# Side-chain choices for an antibody Fv against ribosomal protein L29

How can an antibody grip a helical surface where acidic and basic side chains lie interspersed with alanine, leucine and isoleucine? Covering the nonpolar groups also strips water from their charged neighbors, and that cost has to be repaid. This is the problem posed by 50S ribosomal protein L29 from Bacillota.

Target sequence: MYYTKEELAEAKRQIDSTIHKLQQTLKTLQSKEKAEKCQSQITLARRRVKAFTIASDLIAKEAERQTEESAP

Starting antibody Fv: VH: QVQLVQSGAEVKKPGASVKVSCKASGYSFFFYYINWMRQAPGQGLEWMGWISGYDGWTTYADKFQGRVTFTLDTSISTAYMELSRLRSDDTAVYYCARGSSSPNYGYFPYWGQGTLVTVSS VL: DVVMTQSPLSLPVTLGQPASISCRSSQSLLFLTGNNLVHWYLQKPGQSPQLLIYLASNRASGVPDRFSGSGSGTDFTLKISRVEAEDVGVYYCMQSWDEPRTFGQGTKLEIK

The predicted pose of the binder on its target:
């Protein structure tokens, strides 16, 4: 199954935007006195950032692979 | 063979504006951020902000807010940095750099060659 | 802004000897995801900066294994096990935990 570069770009944009939001959440939770009280929220956000970072990296690698295959 | 090639050196008077270009090749331009840094003669590095290659969304360091504008021309894989109301202390080498593939890590594996901007009275 | 403080600022080293550069941040750079968001660059004379170490301890592509990075939280170290002539230049640490990204003042490494 092949995706167009436009589809890959949009997917990465959405994932990267979500990573940014999750990182702001983690910064807020890390810098607050409530860090100990919000451990489950921190754990979930941490896991999602890690997963979406992997996805963002793989999308970029696929786009690079397609560029190499279609280079003149 | 990722390359970032910047426009040539410029000499400006105080109060003028300068626009530096950064042409990217060897990678999918839409998938990465372009960061801008500067380095005054004999001084360290200073981050100015970034622009997303996807949608052109920008972040500027507070120090440059209101004086700097980042733009793109995606048809030629080129990013631009324009700095207005130049002062003598804006004399520096200006660099563009491509960010990591996952932007949350925030390091810069590829840099342009630099563009010297001299602001003299 | 996160302040990055390097020491020493000037580092004369005898060829073939080890070198060590310290970088200290005004806040922890250990992000809750487990990564230390600190990176090292070398700027050789007359050149652009080049990435050496990312995420505290990972060598960038093409960087010799005599370069290593370590540390966590607020204290980070770049080590060169055996200095060569081509290692001359200014070394910068940079944090990416927050915006603006900020650099240390630089450490100028010279062969004495």
């Amino acid at each position: 199954m092949y995706y167009t570069k436009e589809e890959l770009a949009e997917a990465k944009r959405q994932i990267d935007s979500t990573i940014h939001k999750l990182q702001q959440t983690l910064k807020t939770l890390q810098s607050k006195e409530k860090a100990e009280k919000c451990q489950s929220q921190i754990t979930l956000a941490r896991r999602r950032v890690k997963a979406f970072t992997i996805a963002s990296d793989l999308i970029a690698k696929e786009a690079e692979r397609q560029t190499e295959e279609s280079a003149p | 063979q990722v390359q970032l090639v910047q426009s040539g050196a410029e000499v400006k008077k105080p109060g003028a504006s300068v626009k530096v270009s950064c042409k990217a090749s060897g990678y999918s331009f839409f998938f990465y951020y372009i960061n801008w840094m500067r380095q005054a003669p004999g001084q360290g590095l200073e981050w100015m902000g970034w622009i997303s290659g996807y949608d052109g969304w920008t972040t500027y360091a507070d120090k440059f807010q209101g004086r700097v504008t980042f733009t793109l021309d995606t048809s030629i894989s080129t990013a631009y940095m324009e700095l207005s109301r130049l002062r003598s202390d804006d004399t520096a080498v200006y660099y563009c750099a491509r960010g990591s593939s996952s932007p949350n890590y925030g390091y810069f594996p590829y840099w342009g060659q630099g563009t010297l901007v001299t602001v003299s009275s | 802004d996160v302040v990055m403080t390097q020491s020493p600022l000037s580092l004369p080293v005898t060829l073939g000897q080890p070198a060590s550069i310290s970088c200290r941040s005004s806040q922890s750079l250990l992000f809750l995801t487990g990564n230390n968001l600190v990176h090292w660059y070398l700027q050789k004379p007359g050149q652009s900066p080049q990435l050496l170490i990312y995420l505290a301890s990972n060598r960038a592509s093409g960087v010799p294994d005599r370069f290593s990075g370590s540390g966590s939280g607020t204290d980070f170290t770049l080590k060169i096990s055996r200095v060569e002539a081509e290692d001359v230049g200014v070394y910068y640490c940079m944090q990416s935990w927050d915006e603006p990204r900020t650099f240390g003042q630089g450490t100028k490494l010279e062969i004495k």

All structures and binding effects here are computed, and only experiments could confirm them. Numbering runs sequentially along each chain. Antibody residues are marked VH or VL, and unmarked residues belong to the target. Each variant is made from, and compared with, the best design so far, called the incumbent.

1. What does VH N104D, in CDR-H3, do to binding? Predicted affinity decreases. VH Asn104 rests against Ile19 and Gln23 of the target, and hydrogen-bonds to Thr53 and, through its backbone, to Gln23. Aspartate has nearly the same shape but is charged and lacks the amide donor, which may be costly beside a nonpolar residue. The variant has no reliable modelled structure in which to check this.

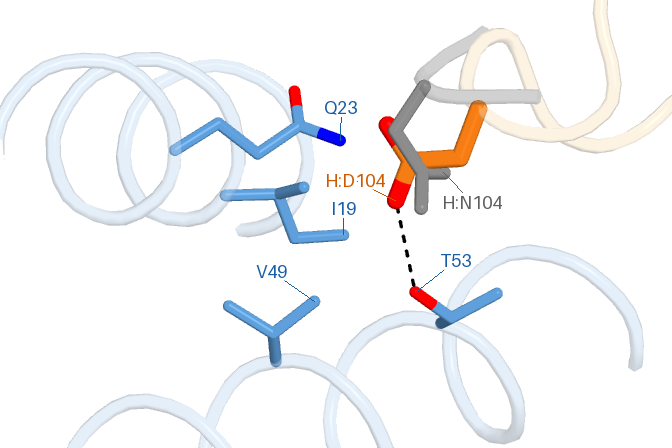
VH N104D is shown near Ile19, Gln23 and Thr53, with the old side chain gray, the new one orange and target residues blue. These views use one predicted model apiece and draw its polar contacts as dashes; the text follows the consensus of the predictions, so the two can differ.

2. How does the larger ring of VL F31W fare in CDR-L1? It is predicted to be tolerated, and the incumbent stays. VL Phe31 lies against Gln23, Leu26 and Lys27, whereas tryptophan keeps only Gln23. New packing elsewhere, on Lys5, Arg13 and Arg46, may offset this and the loss of hydrogen bonds to Gln30 and the Thr53 backbone.

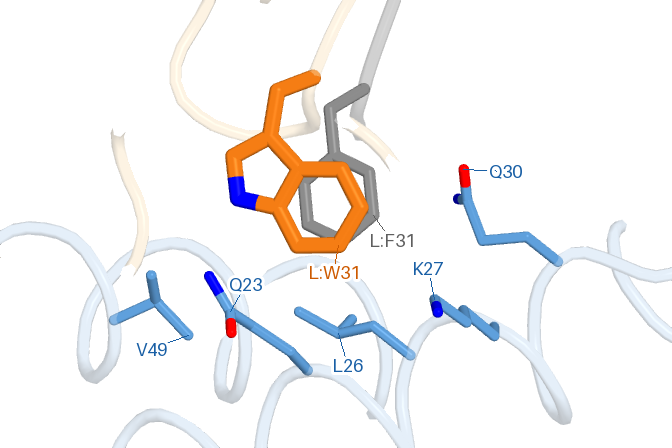
VL F31W is shown with Gln23, Leu26 and Lys27.

3. What follows from adding positive charge with VH Y32K/N104R? The variant comes out far behind in the prediction. VH Tyr32 only grazes Ala60 and Glu64, while VH Asn104 sits among Ile19, Gln23 and Thr53, where a long, charged arginine may fit poorly. The complex cannot be modelled with confidence, however, and neither edit can be blamed alone.

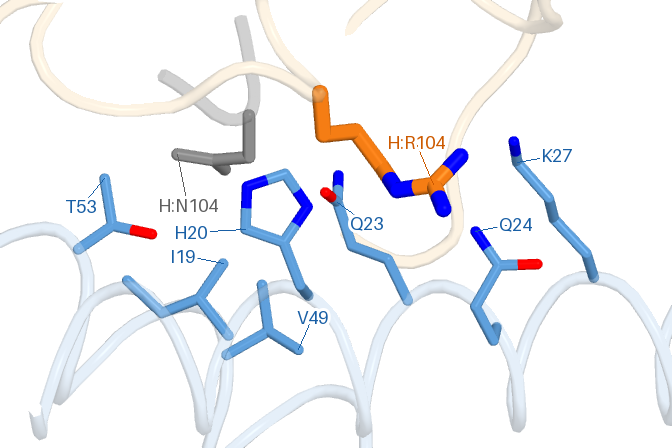
VH N104R, laid onto the earlier design's pose, appears with Ile19, His20, Gln23 and Thr53.

4. Does VH Y54Q, in CDR-H2, make a difference? Predicted affinity is about the same, so the edit is not kept. Glutamine preserves the tyrosine's packing against Arg13 and adds a hydrogen bond to the Ala9 backbone. A neutral polar side chain can apparently stand in for the ring in this design.

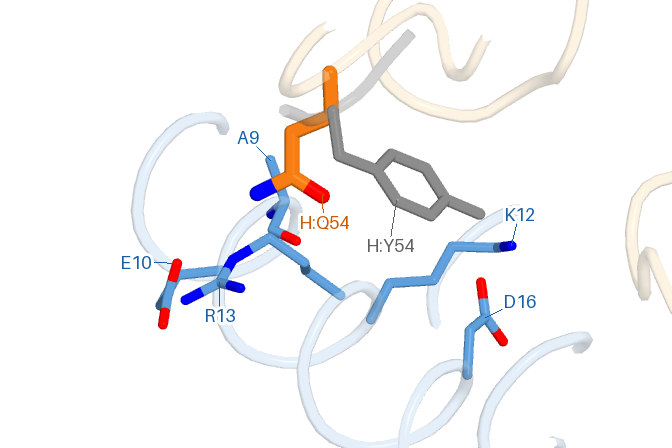
VH Y54Q is shown with Ala9, Glu10 and Arg13.

5. How does VH R98G/S101I affect the complex? The pair is predicted to destabilize it. In CDR-H3, VH Ser101 hydrogen-bonds to Asp57 and, through its backbone, to Lys12, and isoleucine has no hydroxyl to offer Asp57. VH Arg98 has no lasting target contact, but glycine there could loosen the base of the loop. With no dependable pose for the variant, both explanations remain conjecture.

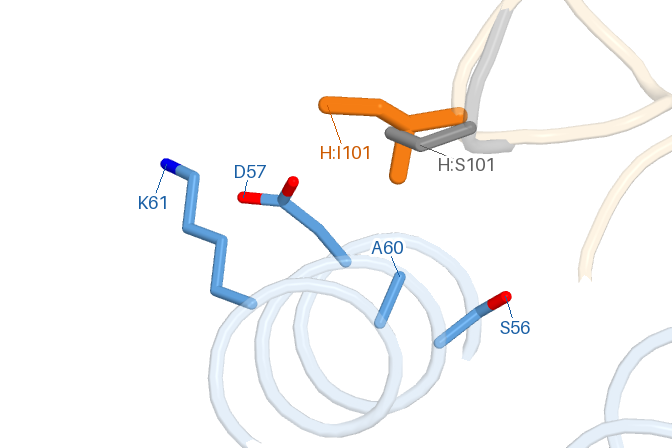
VH S101I is shown with Ser56, Asp57 and Ala60.

6. What happens when VH D55N removes a charge from CDR-H2? The prediction hardly moves, and the incumbent stands. Aspartate and asparagine both lean against Arg13, which suggests that the negative charge contributes little in this setting.

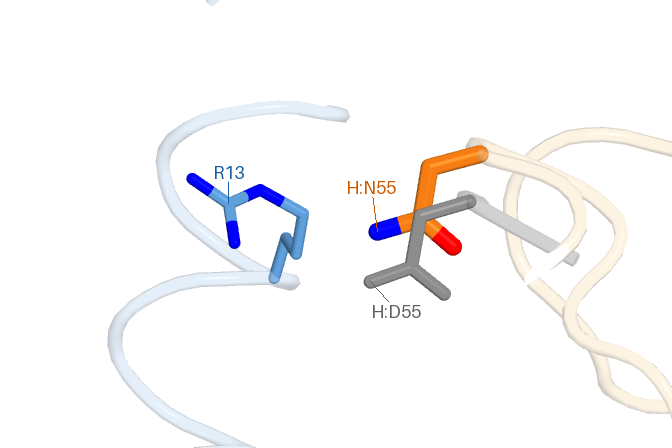
VH D55N is shown beside Arg13.

7. Where does VL F31L/W97Y finish? It comes out about level in the prediction and is not adopted. Leucine only brushes Gln23 and Gln30, giving up the phenylalanine's packing along Gln23, Leu26 and Lys27. In CDR-L3, VL Tyr97 retains the tryptophan's packing and backbone hydrogen bond with Lys27 and adds a hydrogen bond to Gln30. Some VH contacts with Lys12, Ile59 and Thr53 lapse, so gains and losses may cancel.

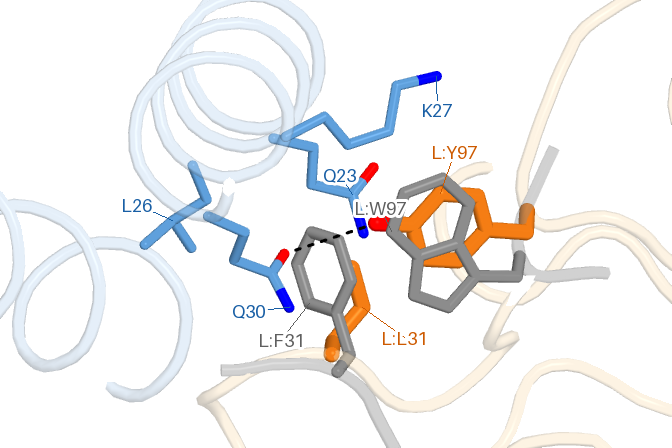
VL F31L/W97Y is shown with Gln23, Leu26, Lys27 and Gln30.

8. What is the effect of VH N104A? It is predicted to be tolerated, leaving the incumbent in place. Alanine gives up the asparagine's hydrogen bonds and only skims Ile19, Gln23, Val49 and Thr53, while VH Pro103 gains contact with His20. Those bonds therefore seem dispensable, and the earlier trouble with aspartate more likely comes from its charge.

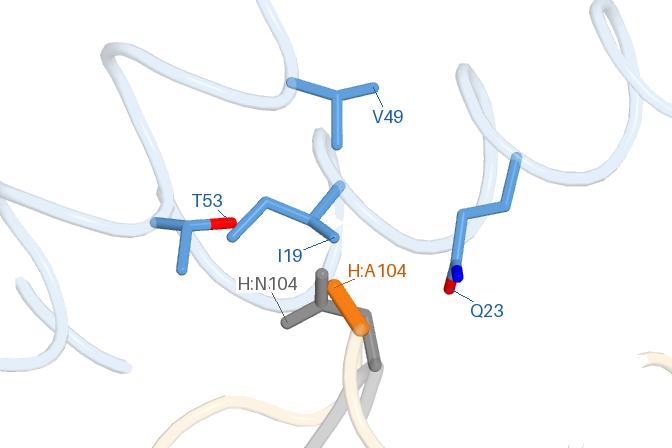
VH N104A is shown with Ile19, Gln23, Val49 and Thr53.

9. How does VH Y27R/VL L37F compare? Predicted affinity increases, and this variant becomes the incumbent. Neither original residue holds a steady target contact. Now VH Arg27, in CDR-H1, forms a salt bridge with Glu64, and VL Phe37, in CDR-L1, lightly touches Gln23. VH Phe31 and VH Tyr32 also settle against Ala60, although hydrogen bonds to Lys12 and Thr53 are lost. This comparison cannot divide the credit between the edits.

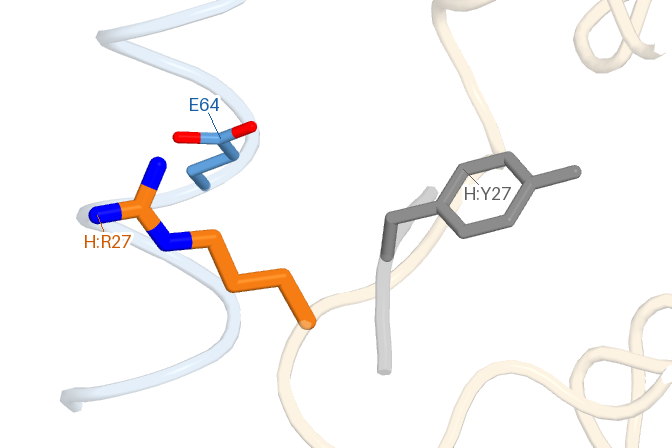
VH Y27R is shown with Glu64.

10. What does VH F30E/Y54R do? The pair is expected to hurt. VH Phe30 covers Ala9, which glutamate scarcely reaches. VH Tyr54, in this incumbent, lies against Lys12 and Arg13 and hydrogen-bonds to Asp16. Arginine instead contacts Ala9 and pairs with Glu10, but brings its charge close to Arg13. Repulsion, lost nonpolar contact or both could outweigh the salt bridge.

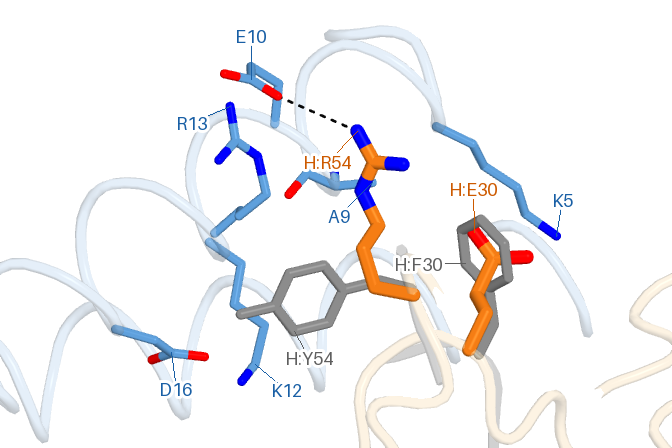
VH F30E/Y54R is shown with Ala9, Glu10, Lys12, Arg13 and Asp16.

11. What comes of VH S52Y in CDR-H2? It is predicted to stabilize the complex and is carried forward. Serine makes no persistent target contact, whereas tyrosine reaches Arg13. An aromatic ring suits arginine because it can lie along the aliphatic stem or the flat charged tip. Neighboring rings gain packing on Lys5, Ala9 and Asp16 while losing it on Ala60 and Glu64.

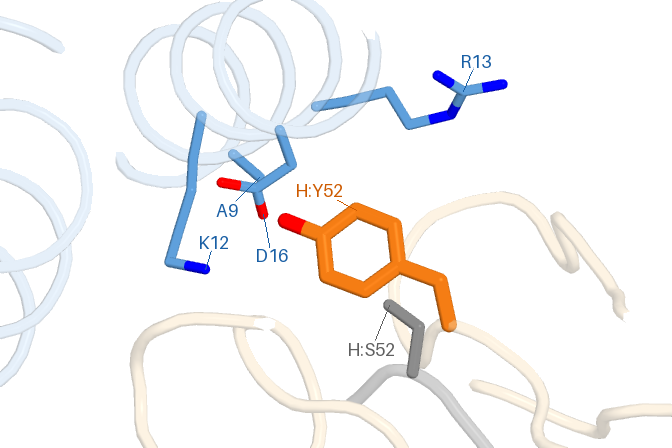
VH S52Y is shown with Ala9, Lys12, Arg13 and Asp16.

12. Does VH R27Q alter the picture? Predicted affinity is essentially unchanged, and the edit is set aside. In the incumbent, VH Arg27 now rests on Thr67 and no longer pairs with Glu64. Glutamine makes no stable contact, so the arginine's touch on Thr67 appears to be worth little.

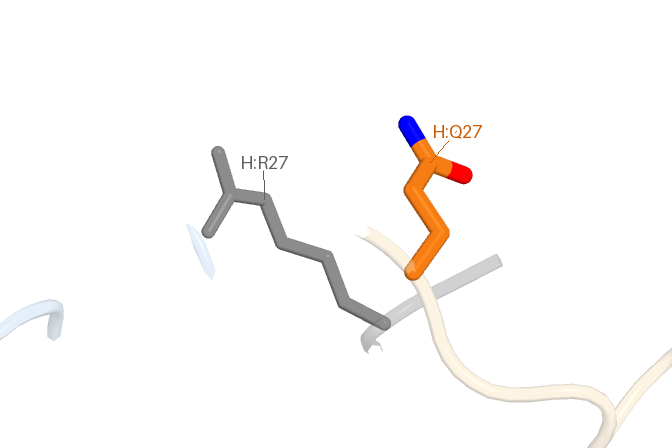
VH R27Q is shown with the old binder laid onto the new pose and no target residue close enough to draw.

13. How does VL F31L fare on its own? It comes out ahead in the prediction and joins the incumbent. Leucine packs against Gln23 and Leu26, just as phenylalanine does. The VL Leu32 backbone gains a hydrogen bond to Gln30, and VH Tyr52 gains one to the Ala9 backbone, though some CDR-H2 packing is lost. The smaller side chain may let the loop seat better. The same edit brings no net gain alongside VL W97Y in variant 7, so its value may depend on the surrounding sequence.

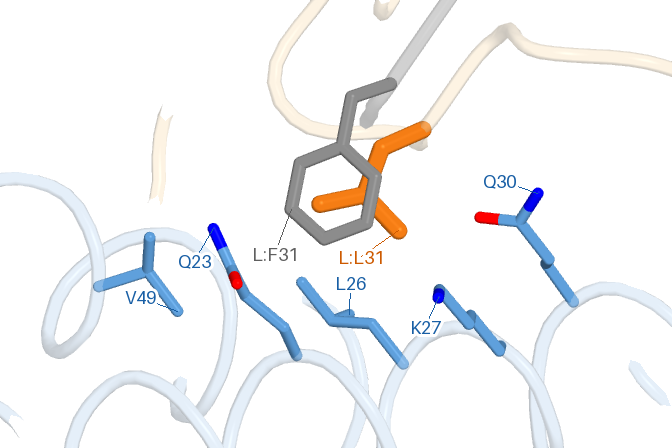
VL F31L is shown with Gln23, Leu26 and Gln30.

14. What happens when VH R27Y restores the starting residue? The edit is predicted to be advantageous and is kept. Tyrosine gives up the arginine's contact with Thr67 and only grazes Glu64. Nearby, however, VH Ser28 gains hydrogen bonds to Glu64 and Thr67, and VH Phe31 packs against Ile59. The benefit is plausibly indirect, through the shape of CDR-H1.

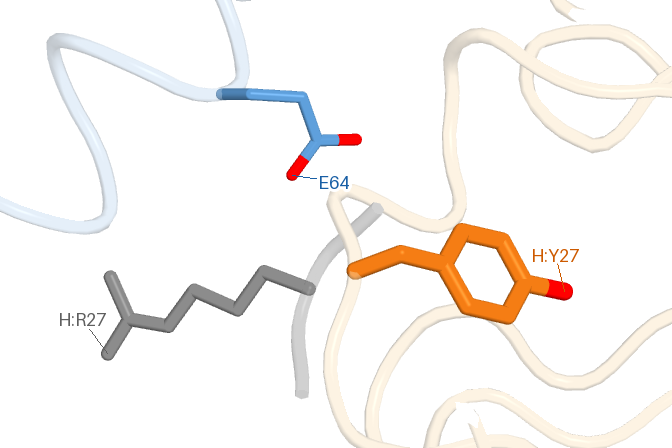
VH R27Y is shown near Glu64, with the old binder laid onto the new pose.

15. How does the complex respond to VH Y54K? Predicted affinity decreases. VH Tyr54 now spreads across Glu6, Ala9 and Glu10, whereas lysine packs only against Ala9 and forms a salt bridge with Glu10. VH Asp55 ends up near the like-charged Glu10, and VH Asn104 trades its hydrogen bonds to Gln23 and Thr53 for one to the Asp16 backbone. Since glutamine is tolerated at VH 54 in an earlier background, positive charge may matter more than loss of the ring.

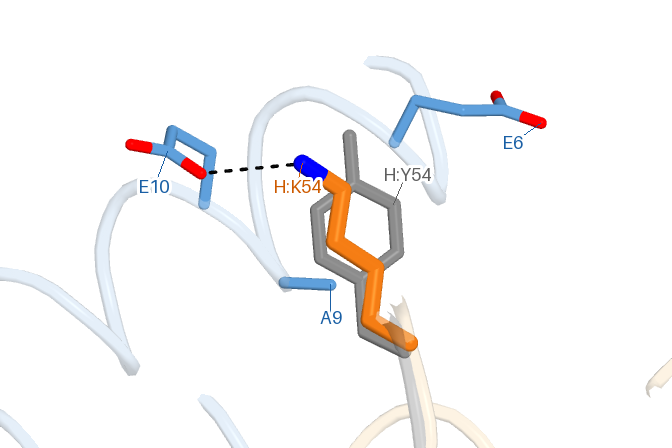
VH Y54K is shown with Glu6, Ala9 and Glu10.

16. What happens when VL F37L restores the starting residue? The variant falls behind in the prediction, so phenylalanine stays. Its own touch on Gln23 is light, and leucine has no steady contact. With leucine, VH Asn104 also loses its hydrogen bond to Gln23 and VL Leu31 its packing on Leu26, suggesting that the ring braces nearby residues. Together with variant 14, this points to VL L37F as the edit of lasting value in variant 9.

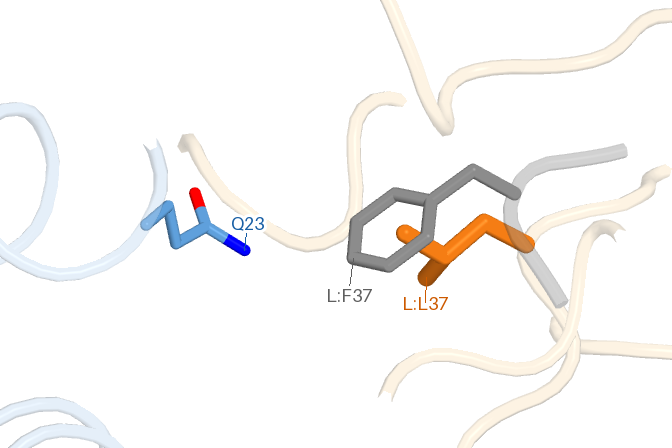
VL F37L is shown beside Gln23.

17. Does VH P103A, in CDR-H3, matter? It is predicted to be tolerated, and the incumbent is retained. Proline sits against Asp16, while alanine makes only glancing contact with Lys12 and Asp16. Neither that packing nor proline's backbone rigidity seems essential.

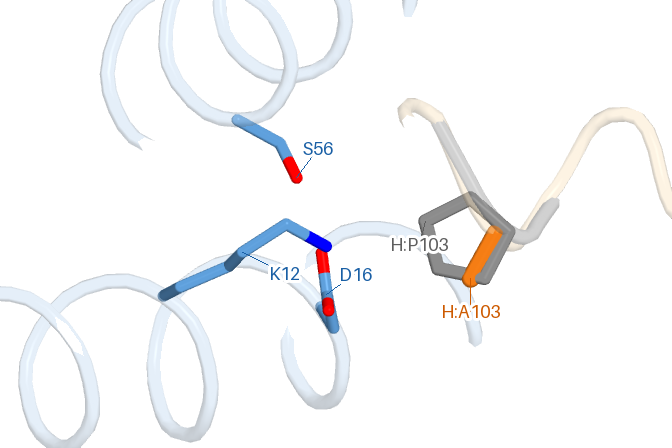
VH P103A is shown with Lys12, Asp16 and Ser56.

18. What does VH Y52E bring? It is predicted to be damaging. Glutamate still lies against Arg13, but forms no salt bridge and loses the tyrosine's hydrogen bond to the Ala9 backbone. CDR-H1 also loses contacts with Lys5, Asp16 and Ile59, which gains elsewhere apparently do not repay. With serine also inferior here, the tyrosine's reach and broad face seem more useful than an opposite charge.

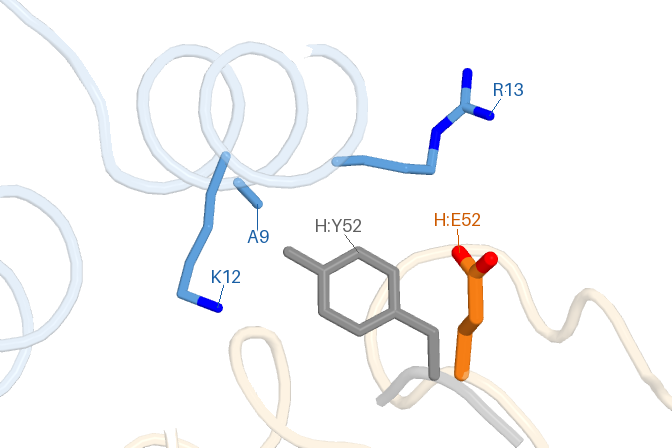
VH Y52E is shown with Ala9, Lys12 and Arg13.

The best design overall is variant 14, which differs from the start by VH S52Y and VL F31L/L37F. It comes out far ahead of the start in the prediction, and its interface is modelled with confidence.

Final sequence: VH: QVQLVQSGAEVKKPGASVKVSCKASGYSFFFYYINWMRQAPGQGLEWMGWIYGYDGWTTYADKFQGRVTFTLDTSISTAYMELSRLRSDDTAVYYCARGSSSPNYGYFPYWGQGTLVTVSS VL: DVVMTQSPLSLPVTLGQPASISCRSSQSLLLLTGNNFVHWYLQKPGQSPQLLIYLASNRASGVPDRFSGSGSGTDFTLKISRVEAEDVGVYYCMQSWDEPRTFGQGTKLEIK

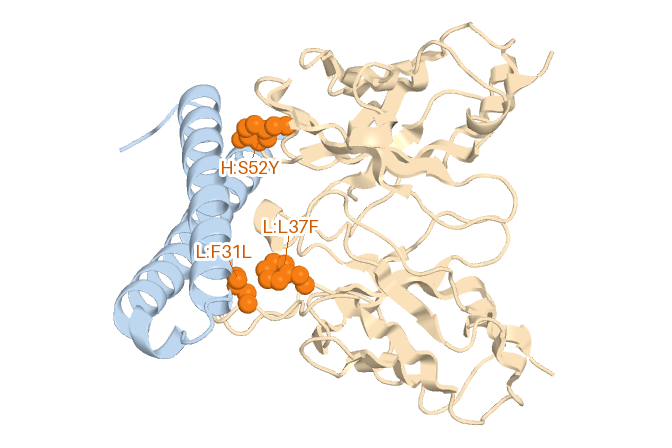
The whole final complex is shown with the target pale blue, the binder pale orange and the side chains that differ from the start as orange spheres.

What, then, does this target want from a binder? On the VH side, the predictions favor aromatic cover over both nonpolar residues and the stems of charged ones. VH Phe31 spans the patch around Leu8, Ala9, Ile59 and Ala63, VH Phe30 and VH Tyr54 flank Ala9, and VH Tyr33, VH Tyr52 and VH Trp57 cover the stretch around Arg13 and Asp16. Small polar residues supply hydrogen bonds: VH Ser28 to Glu64 and Thr67, VH Ser101 to Lys12 and Asp57, and VH Asn104 to Gln23 and Thr53, although alanine also serves at that last position.

On the VL side, they favor leucines at VL 31 and VL 32 against Leu26 and Ile42, with VL Trp97 and VL Asp98 holding Lys27. Aromatic residues at VH 27 and VL 37 are preferred despite scant target contact, probably as loop supports.

The predictions disfavor charge at VH 104, positive charge at VH 54, glutamate at VH 52 and the combined edit VH R98G/S101I. On this surface of mixed charges, a nearby opposite charge is a poor guide on its own, and a neutral side chain that fits is usually expected to do better.